A lone phenylalanine stands out among the methionines, leucines and polar residues on a helical face of the target, a YlbF family regulator from Eubacteriales.

Target sequence: MGTEEKDKGTFSELTEILDKTKDLTVLLKETESYRNYCQSLEKLKARPELYKELNGFRRKNLELQVQDDAADYDDKTEELQKQYKNILMESVVMDFLSSEQAVCRMLREVYDVLYGAIDLDISYMEEE

Starting nanobody sequence: EVQLVESGGGLVQAGGSLRLSCVASGIPRKSFFMAWYRQPPGNERDWVATILGDDPYYADSVKGRFTVSRDNAKNTLYLQMNSLEPEDTATYYCWDFTNQIWGQGTLVTVSS

The predicted pose of the binder on its target:
Amino acid sequence: MGTEEKDKGTFSELTEILDKTKDLTVLLKETESYRNYCQSLEKLKARPELYKELNGFRRKNLELQVQDDAADYDDKTEELQKQYKNILMESVVMDFLSSEQAVCRMLREVYDVLYGAIDLDISYMEEE
Amino acid sequence: EVQLVESGGGLVQAGGSLRLSCVASGIPRKSFFMAWYRQPPGNERDWVATILGDDPYYADSVKGRFTVSRDNAKNTLYLQMNSLEPEDTATYYCWDFTNQIWGQGTLVTVSS
């Protein structure tokens, strides 16, 4: 009896949390940042050669970021941007990259609020 | 605070000249890829000129008339616009690719 009441209450609580989360996703999708991202992505996919070249740039740019050598980041980044300059100067590419960054920043802020509000004890990760 | 502020726009007669400035403040990373874009009334934003490192690049419609340059000591990007035509009427925007920020724009109106 108490176990059944607990399970029903726990299931009801999770259902309400998930309903609120769905409401949150509706708000996220109604933002200008997300609409701009979707519109620019659609325009890019309508130009398959441009989309392919941009994804090539994005992969190489990510590889530079994970290699973490501050001494030559600027030189390697400049070389990569010069290699792809013609596509990087297109307005649709600029719209896509800037809106993608705005969406990622928005999602990071949402995650920070969620994790900041729920105080999990992680002291074991800081001590020997 | 991080921002780009354009200035130098205004009303000018065809054949005239203007110099636009874009002053950067509070930017977290040194940028070597900066650009000018323009948005004519009722139209989409078009690329105008880019400076990448020390190398300038221009749209065909402005080659020979516009010059992009910068002063790193002042964190300022410039666009010198000569031989202006009515088709150059637009709001001009400064773009910093490395820091992913736009300015708010400065209006240029070229009357015939």
């Amino acid at each position: 009896m108490g176990t059944e009441e607990k399970d029903k209450g726990t299931f009801s609580e999770l259902t309400e949390i998930l309903d609120k989360t769905k409401d949150l996703t509706v708000l996220l999708k109604e933002t200008e940042s997300y609409r701009n991202y979707c519109q620019s992505l659609e325009k890019l996919k309508a130009r398959p050669e441009l989309y392919k070249e941009l994804n090539g740039f994005r992969r190489k740019n990510l590889e530079l970021q994970v290699q973490d050598d501050a001494a030559d980041y600027d030189d390697k980044t400049e070389e990569l941007q010069k290699q792809y300059k013609n596509i990087l100067m297109e307005s649709v590419v600029m719209d896509f990259l800037s809106s993608e960054q705005a969406v990622c920043r928005m999602l990071r802020e949402v995650y920070d609020v969620l994790y900041g509000a729920i105080d999990l004890d992680i002291s074991y990760m800081e001590e020997e | 605070e991080v921002q780009l502020v354009e200035s130098g726009g205004g009303l000018v007669q065809a054949g005239g000249s203007l110099r636009l400035s874009c002053v950067a403040s509070g930017i977290p990373r040194k940028s070597f890829f900066m650009a000018w874009y323009r948005q004519p009334p009722g139209n989409e934003r078009d690329w105008v000129a880019t400076i990448l490192g020390d190398d300038p690049y221009y749209a065909d419609s402005v080659k020979g008339r516009f010059t992009v340059s910068r002063d790193n000591a002042k964190n300022t990007l410039y666009l010198q616009m000569n031989s202006l035509e009515p088709e150059d009427t637009a709001t001009y925007y400064c773009w910093d690719f490395t820091n992913q920020i736009w300015g708010q724009g400065t209006l240029v109106t070229v009357s015939s």

This residue, the target's Phe57, initially meets the binder's third complementarity-determining loop (CDR3), while CDR1 and CDR2 lie along the target from Glu78 to Met89. Numbering is sequential along each chain and follows no antibody scheme. Each candidate is made from the baseline, the best design so far, and compared with it. All structures and effects here are a model's predictions, plausible but untested by experiment.

## Candidate 1: position 32

Applied to this binder, glutamine in place of Phe32 is predicted to be neutral for binding. The CDR1 phenylalanine rests against the target's Glu78 and Gln81, whereas glutamine keeps only Glu78. The binder's Phe97 also loses Gln81, while its Phe33 gains the target's Met89. The ring seems dispensable, but the baseline stays.

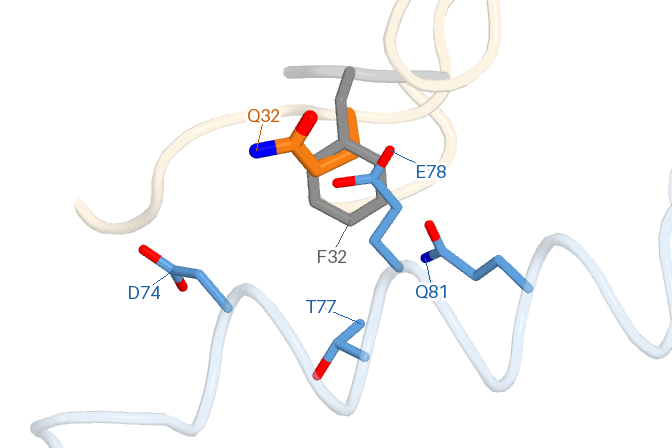
Glutamine (orange) in place of Phe32 (gray), with the target's Asp74, Thr77, Glu78 and Gln81 in blue. In every panel, a dashed line is a polar contact in that particular model; the text follows the consensus of the predictions, so the two can differ.

## Candidate 2: positions 95 and 98

With leucine in place of Trp95 and serine in place of Thr98, predicted binding is maintained. In CDR3, leucine trades tryptophan's contact with the target's Ser98 for one with Met94, which the binder's Phe97 now also reaches. Serine, like threonine, only grazes the target's Gln81. Neither mutation is kept.

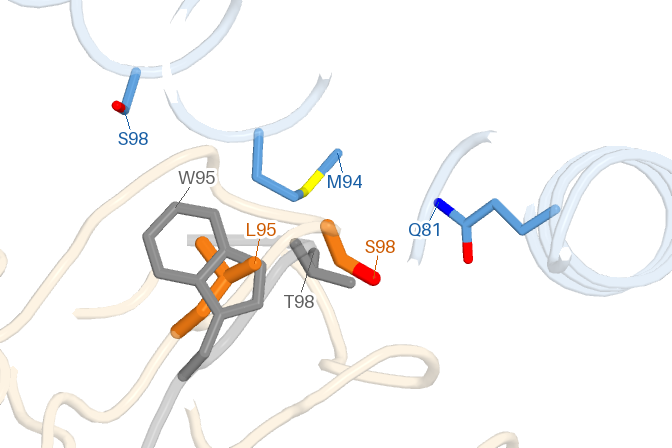
Leucine in place of Trp95 and serine in place of Thr98, with the target's Gln81, Met94 and Ser98.

## Candidate 3: position 50

Against the baseline, glutamate in place of Thr50 is predicted to make a poorer binder. This CDR2 threonine has no steady target contact, and the variant cannot be placed reliably. Lost contacts therefore offer no explanation, though a charge may be hard to accommodate here. Threonine stays.

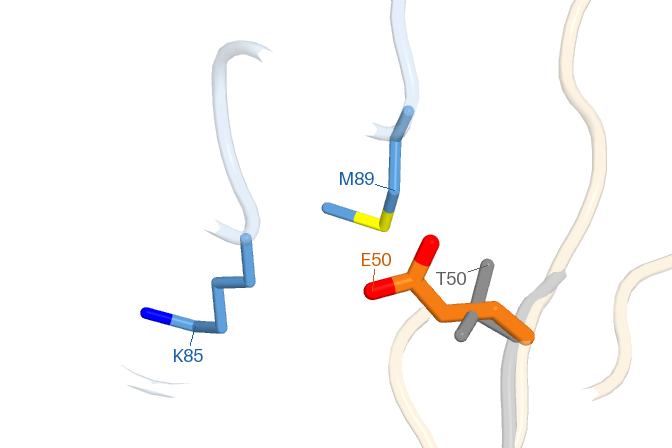
Glutamate in place of Thr50, laid onto the earlier design's pose, near the target's Lys85 and Met89.

## Candidate 4: position 97

With asparagine in place of Phe97, modelled binding is weaker. The CDR3 ring lies against the target's Phe57, Gln81, Leu88 and Leu97, and the variant has no dependable binding geometry. A short polar amide probably suits this largely nonpolar patch poorly, and the mutation is dropped.

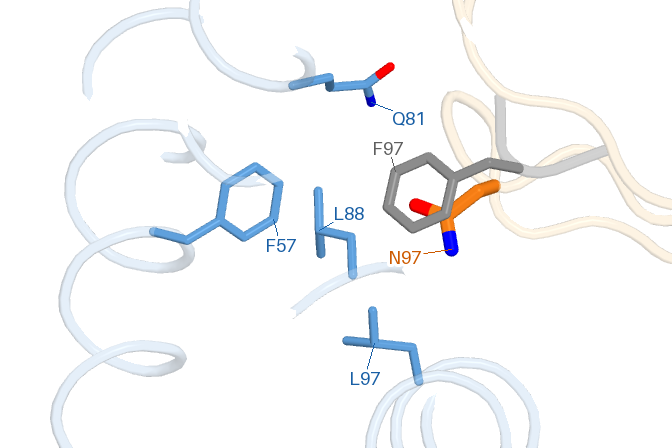
Asparagine in place of Phe97, with the target's Phe57, Gln81, Leu88 and Leu97.

## Candidate 5: position 52

With tyrosine in place of Leu52, predicted affinity sinks below the baseline. The CDR2 leucine leans on the target's Lys85, whose long hydrocarbon stem can pair with an aliphatic group. The variant's placement is uncertain, so crowding by the larger ring is only a possible cause. Leucine is retained.

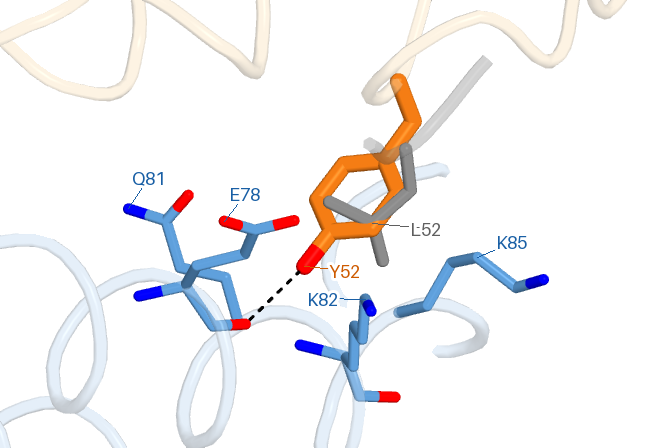
Tyrosine in place of Leu52, with the target's Glu78, Gln81, Lys82 and Lys85.

## Candidate 6: position 33

Isoleucine in place of Phe33 reduces computed affinity for the target. The CDR1 ring touches the target's Gln81 and Leu88, while the variant settles into no clear arrangement. Both side chains are nonpolar, so shape may be responsible, as isoleucine branches right beside the backbone. The baseline stands.

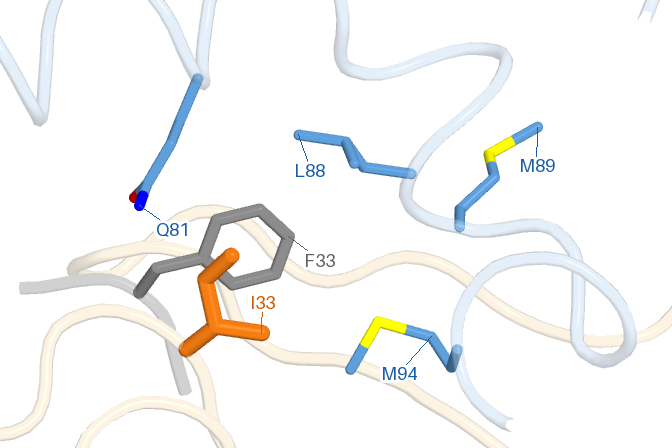
Isoleucine in place of Phe33, with the target's Gln81, Leu88, Met89 and Met94.

## Candidate 7: position 55

Tyrosine in place of Asp55 is predicted to be highly detrimental to binding. The CDR2 aspartate has no consistent target partner in this baseline, and the variant's position is unresolved, so contacts do not explain the loss. The negative charge or the loop's shape may matter. Aspartate stays.

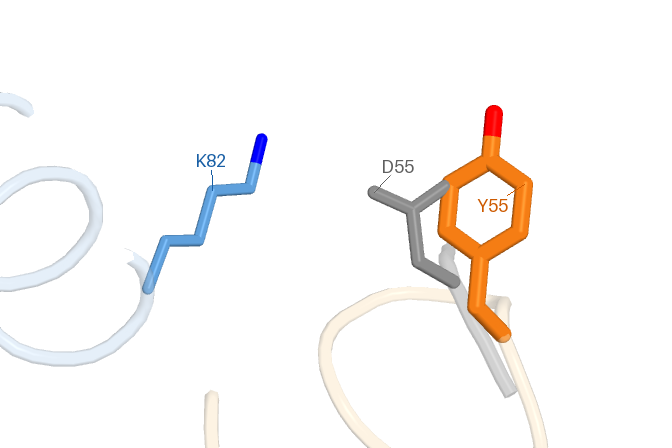
Tyrosine in place of Asp55, near the target's Lys82.

## Candidate 8: position 97

With glycine in place of Phe97, binding is expected to be maintained. Glycine gives up the ring's packing and merely brushes the target's Gln81, and the binder shifts. Its Phe32 exchanges the target's Gln81 for Asp74, and its Phe33 and Gln100 reach the target's Met89 and Leu97, respectively. These contacts may compensate, and glycine, unlike asparagine, brings no polar side chain to the patch. The baseline is unchanged.

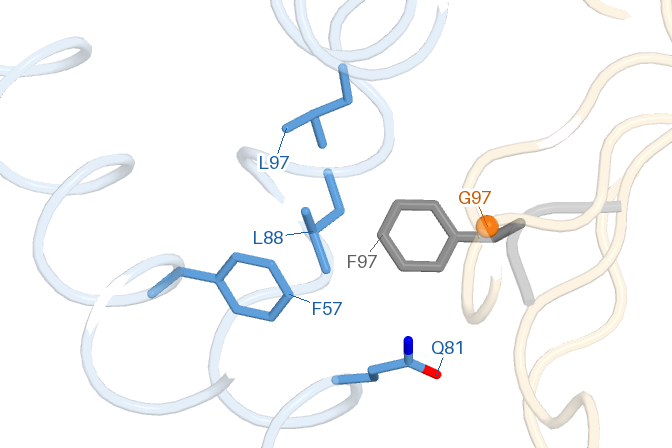
Glycine in place of Phe97, with the target's Phe57, Gln81, Leu88 and Leu97.

## Candidate 9: positions 50 and 52

Asparagine in place of Thr50 and serine in place of Leu52 are predicted to leave a far poorer binder. Of the original pair, only leucine contacts the target, at Lys85, and the variant yields no trustworthy complex. Losing nonpolar surface in CDR2 may be costly, but neither mutation can be blamed alone. Both are discarded.

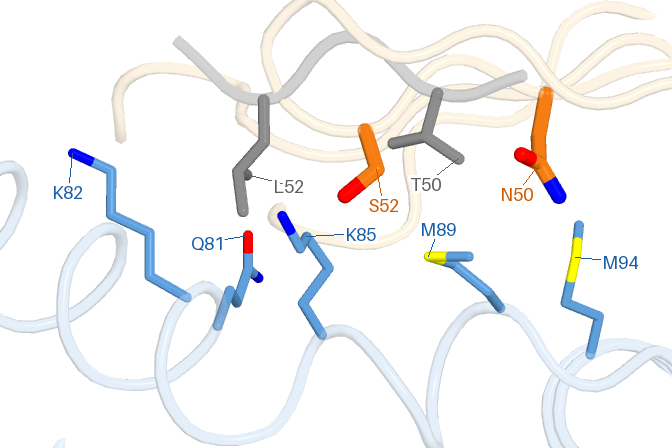
Asparagine in place of Thr50 and serine in place of Leu52, with the target's Lys82, Lys85, Met89 and Met94.

## Candidate 10: position 33

With arginine in place of Phe33, modelled binding is far weaker. Phenylalanine sits against the target's Gln81 and Leu88, whereas the variant cannot be positioned with confidence. Burying a charge beside that leucine would probably be expensive. The mutation is not kept.

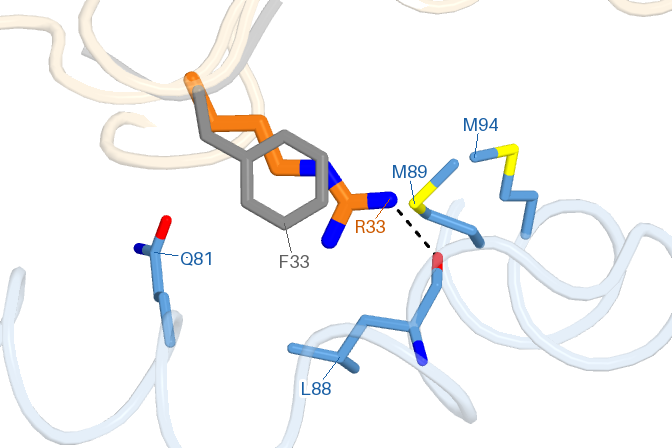
Arginine in place of Phe33, with the target's Gln81, Leu88, Met89 and Met94.

## Candidate 11: positions 97 and 100

With tyrosine in place of Phe97 and glutamate in place of Gln100, predicted affinity rises above the baseline. Tyrosine keeps the target's Phe57 and Leu97 but leaves Gln81 and Leu88 for Gln101. It forms a hydrogen bond to the target's Asn61 and a backbone hydrogen bond to Gln101. Glutamate rests on that same Gln101, as glutamine does.

Elsewhere, the binder's Arg29 gains a salt bridge to the target's Asp68, its Lys30 a backbone hydrogen bond to Asp74, and its Trp47 a contact with Ser91. A hydroxyl-bearing ring plausibly suits a nonpolar patch with a polar rim, although its effect cannot be separated from the glutamate's. Both mutations enter the baseline.

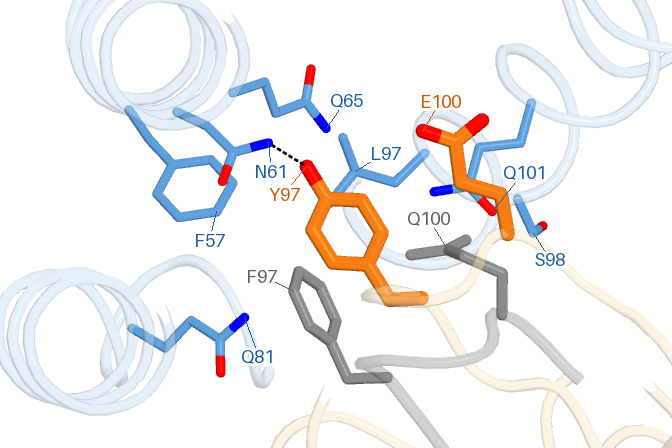
Tyrosine in place of Phe97 and glutamate in place of Gln100, with the target's Phe57, Asn61, Leu97 and Gln101.

## Candidate 12: position 32

Tyrosine in place of Phe32 is neutral with respect to computed affinity. The ring keeps the target's Glu78 and Gln81 and adds Lys82, while the binder's Glu100 gains a salt bridge to the target's Arg108. Competition from water may limit the value of these additions. The mutation is not adopted.

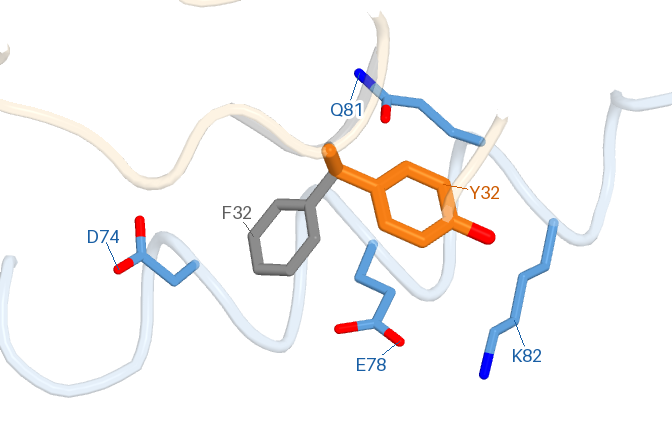
Tyrosine in place of Phe32, with the target's Asp74, Glu78, Gln81 and Lys82.

## Candidate 13: position 30

Applied to this binder, tyrosine in place of Lys30 is predicted to be neutral. The CDR1 lysine touches the target's Asp74 and makes a backbone hydrogen bond to it, whereas tyrosine lies against Glu78. The binder's Tyr37 also loses its hydrogen bonds to the target's Asp95. The contacts do not show why these losses are tolerated. Lysine stays.

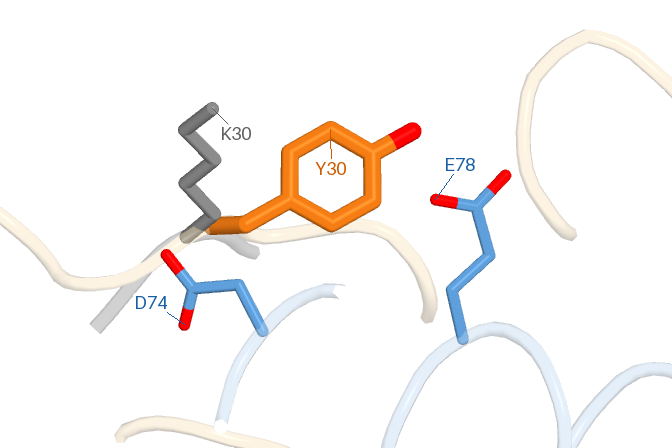
Tyrosine in place of Lys30, with the target's Asp74 and Glu78.

## Candidate 14: position 33

With leucine in place of Phe33, predicted binding is enhanced. In this baseline the ring contacts the target's Gln81, Leu88, Met94 and Leu97. Leucine packs against only Leu88 and Met94, and the binder's Thr50 loses its contact with that methionine.

The gain may reflect an easier fit, since leucine is smaller than phenylalanine and lacks both arginine's charge and isoleucine's early branch. Those last two mutations belong to an earlier baseline, however, so the comparison is imperfect. Leucine is carried forward.

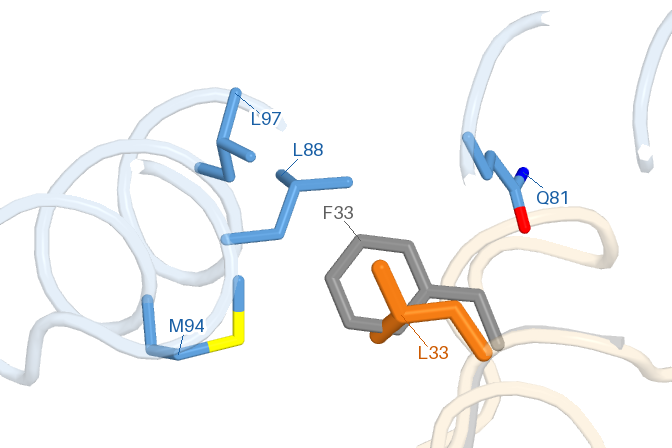
Leucine in place of Phe33, with the target's Gln81, Leu88, Met94 and Leu97.

## Candidate 15: position 32

Against the baseline that now carries Leu33, tyrosine in place of Phe32 is predicted to leave binding unchanged. Here phenylalanine reaches the target's Glu78, Gln81 and Lys82, and tyrosine only Glu78. The binder's Lys30 also loses a salt bridge to that glutamate. The position again appears tolerant, and phenylalanine remains.

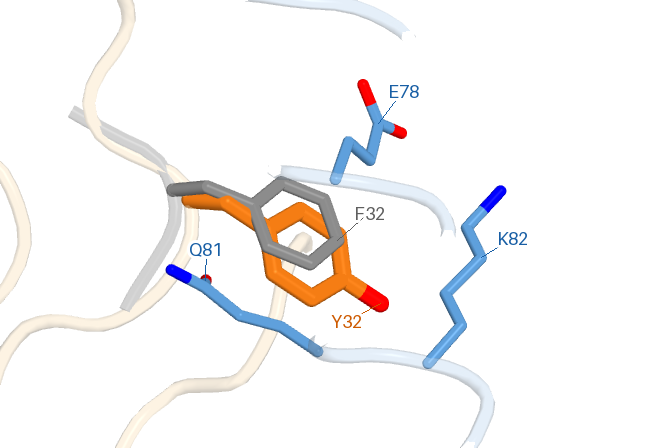
Tyrosine in place of Phe32, with the target's Glu78, Gln81 and Lys82.

## Candidate 16: position 57

With serine in place of the binder's Tyr57, modelled binding is stronger. Both residues touch the target's Met89 from CDR2, but serine also forms a hydrogen bond to its backbone, probably because the short side chain sets a hydroxyl at a suitable distance.

The binder's Thr50 regains the target's Met94, and its Leu52 reaches Lys82. Its Glu44 comes close to the target's Glu32, a like-charge pairing that the gains apparently outweigh. Serine joins the baseline.

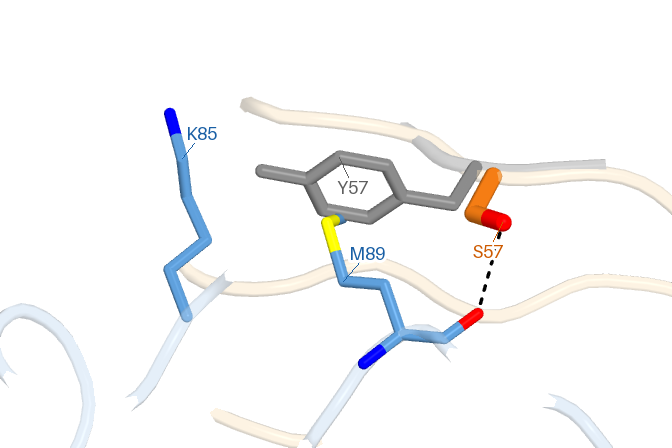
Serine in place of Tyr57, with the target's Lys85 and Met89.

## Candidate 17: positions 29 and 52

With proline in place of Arg29 and phenylalanine in place of Leu52, predicted affinity falls far below the baseline. The CDR1 arginine lies against the target's Tyr73, while proline scarcely reaches Asp74. Phenylalanine keeps the target's Gln81, Lys82 and Lys85 but trades Leu88 for Met89.

The binder's Lys30 loses its backbone hydrogen bond to Asp74, and its Trp47 and Ser57 lose packing against Met94 and Met89, respectively. New contacts from its Gln39 to the target's Glu32 and from its Tyr97 to Gln81 apparently fail to compensate. Proline may distort CDR1, or the ring may crowd CDR2. Neither mutation is kept.

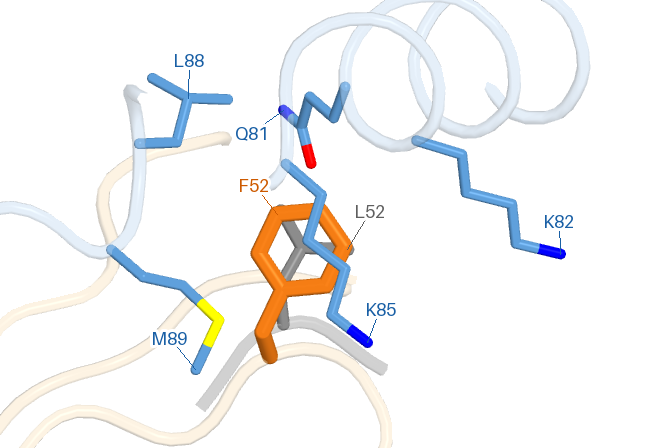
Proline in place of Arg29 and phenylalanine in place of Leu52, shown at position 52 only, with the target's Gln81, Lys82, Lys85, Leu88 and Met89.

## Candidate 18: position 55

Glutamate in place of Asp55 is neutral with respect to predicted affinity. In this baseline aspartate rests against the target's Lys85 and forms a salt bridge with it. Glutamate preserves both interactions and adds Met89, while the binder's Gln39 gains a hydrogen bond to the target's Glu32. Set beside the earlier tyrosine, this suggests that charge matters more than length. Aspartate stays.

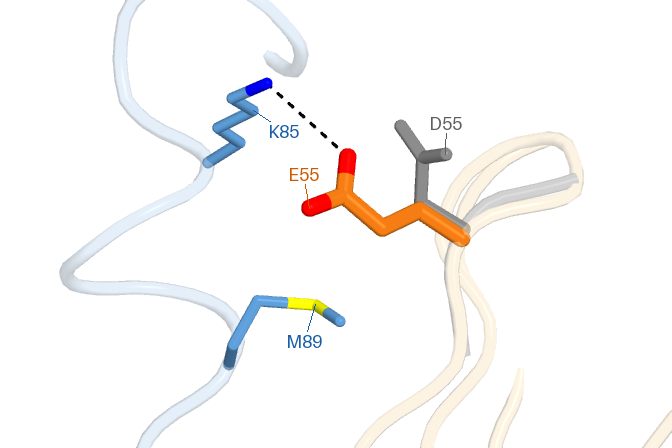
Glutamate in place of Asp55, with the target's Lys85 and Met89.

## The resulting design

The best design is candidate 16, which carries Leu33, Ser57, Tyr97 and Glu100. It is predicted to bind far better than the starting nanobody, and its interface is modelled with confidence.

Final sequence: EVQLVESGGGLVQAGGSLRLSCVASGIPRKSFLMAWYRQPPGNERDWVATILGDDPSYADSVKGRFTVSRDNAKNTLYLQMNSLEPEDTATYYCWDYTNEIWGQGTLVTVSS

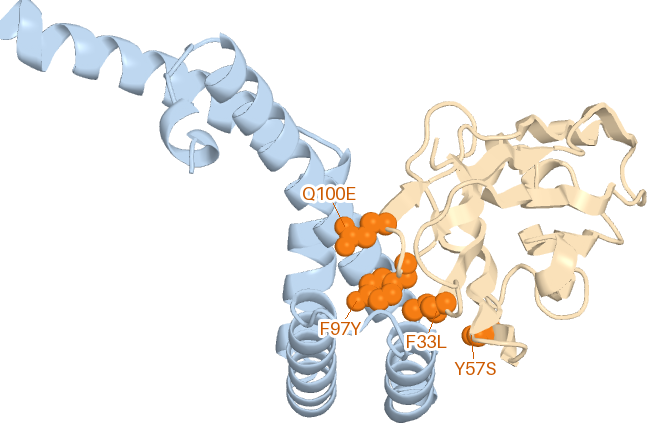
The whole final complex, with the target pale blue, the binder pale orange and the side chains that differ from the start as orange spheres.

## What the target asks of a binder

The predictions favor moderately sized nonpolar side chains at the centre of the interface. Leucine at binder position 33 meets the target's Leu88 and Met94, and leucine at 52 lies along Gln81, Lys82, Lys85 and Leu88. The binder's Trp47, Thr50 and Trp95 also cover Met94, although an early variant tolerates leucine at 95.

Around this centre, they favor well-placed polar groups: serine at binder position 57 for the backbone of the target's Met89, and an acidic residue at 55 for Lys85. Tyrosine at binder position 97, paired with glutamate at 100, suits the target's Phe57, Asn61 and Gln101. Binder positions 30 and 32 accept the replacements tried without benefit.

The predictions disfavor arginine or isoleucine at binder position 33, glutamate at 50, tyrosine at 52 or 55, and asparagine at 97. They also count strongly against asparagine at 50 with serine at 52, and proline at 29 with phenylalanine at 52. On this helical face, matching shape and hydrogen-bond geometry appears to matter more than adding bulk.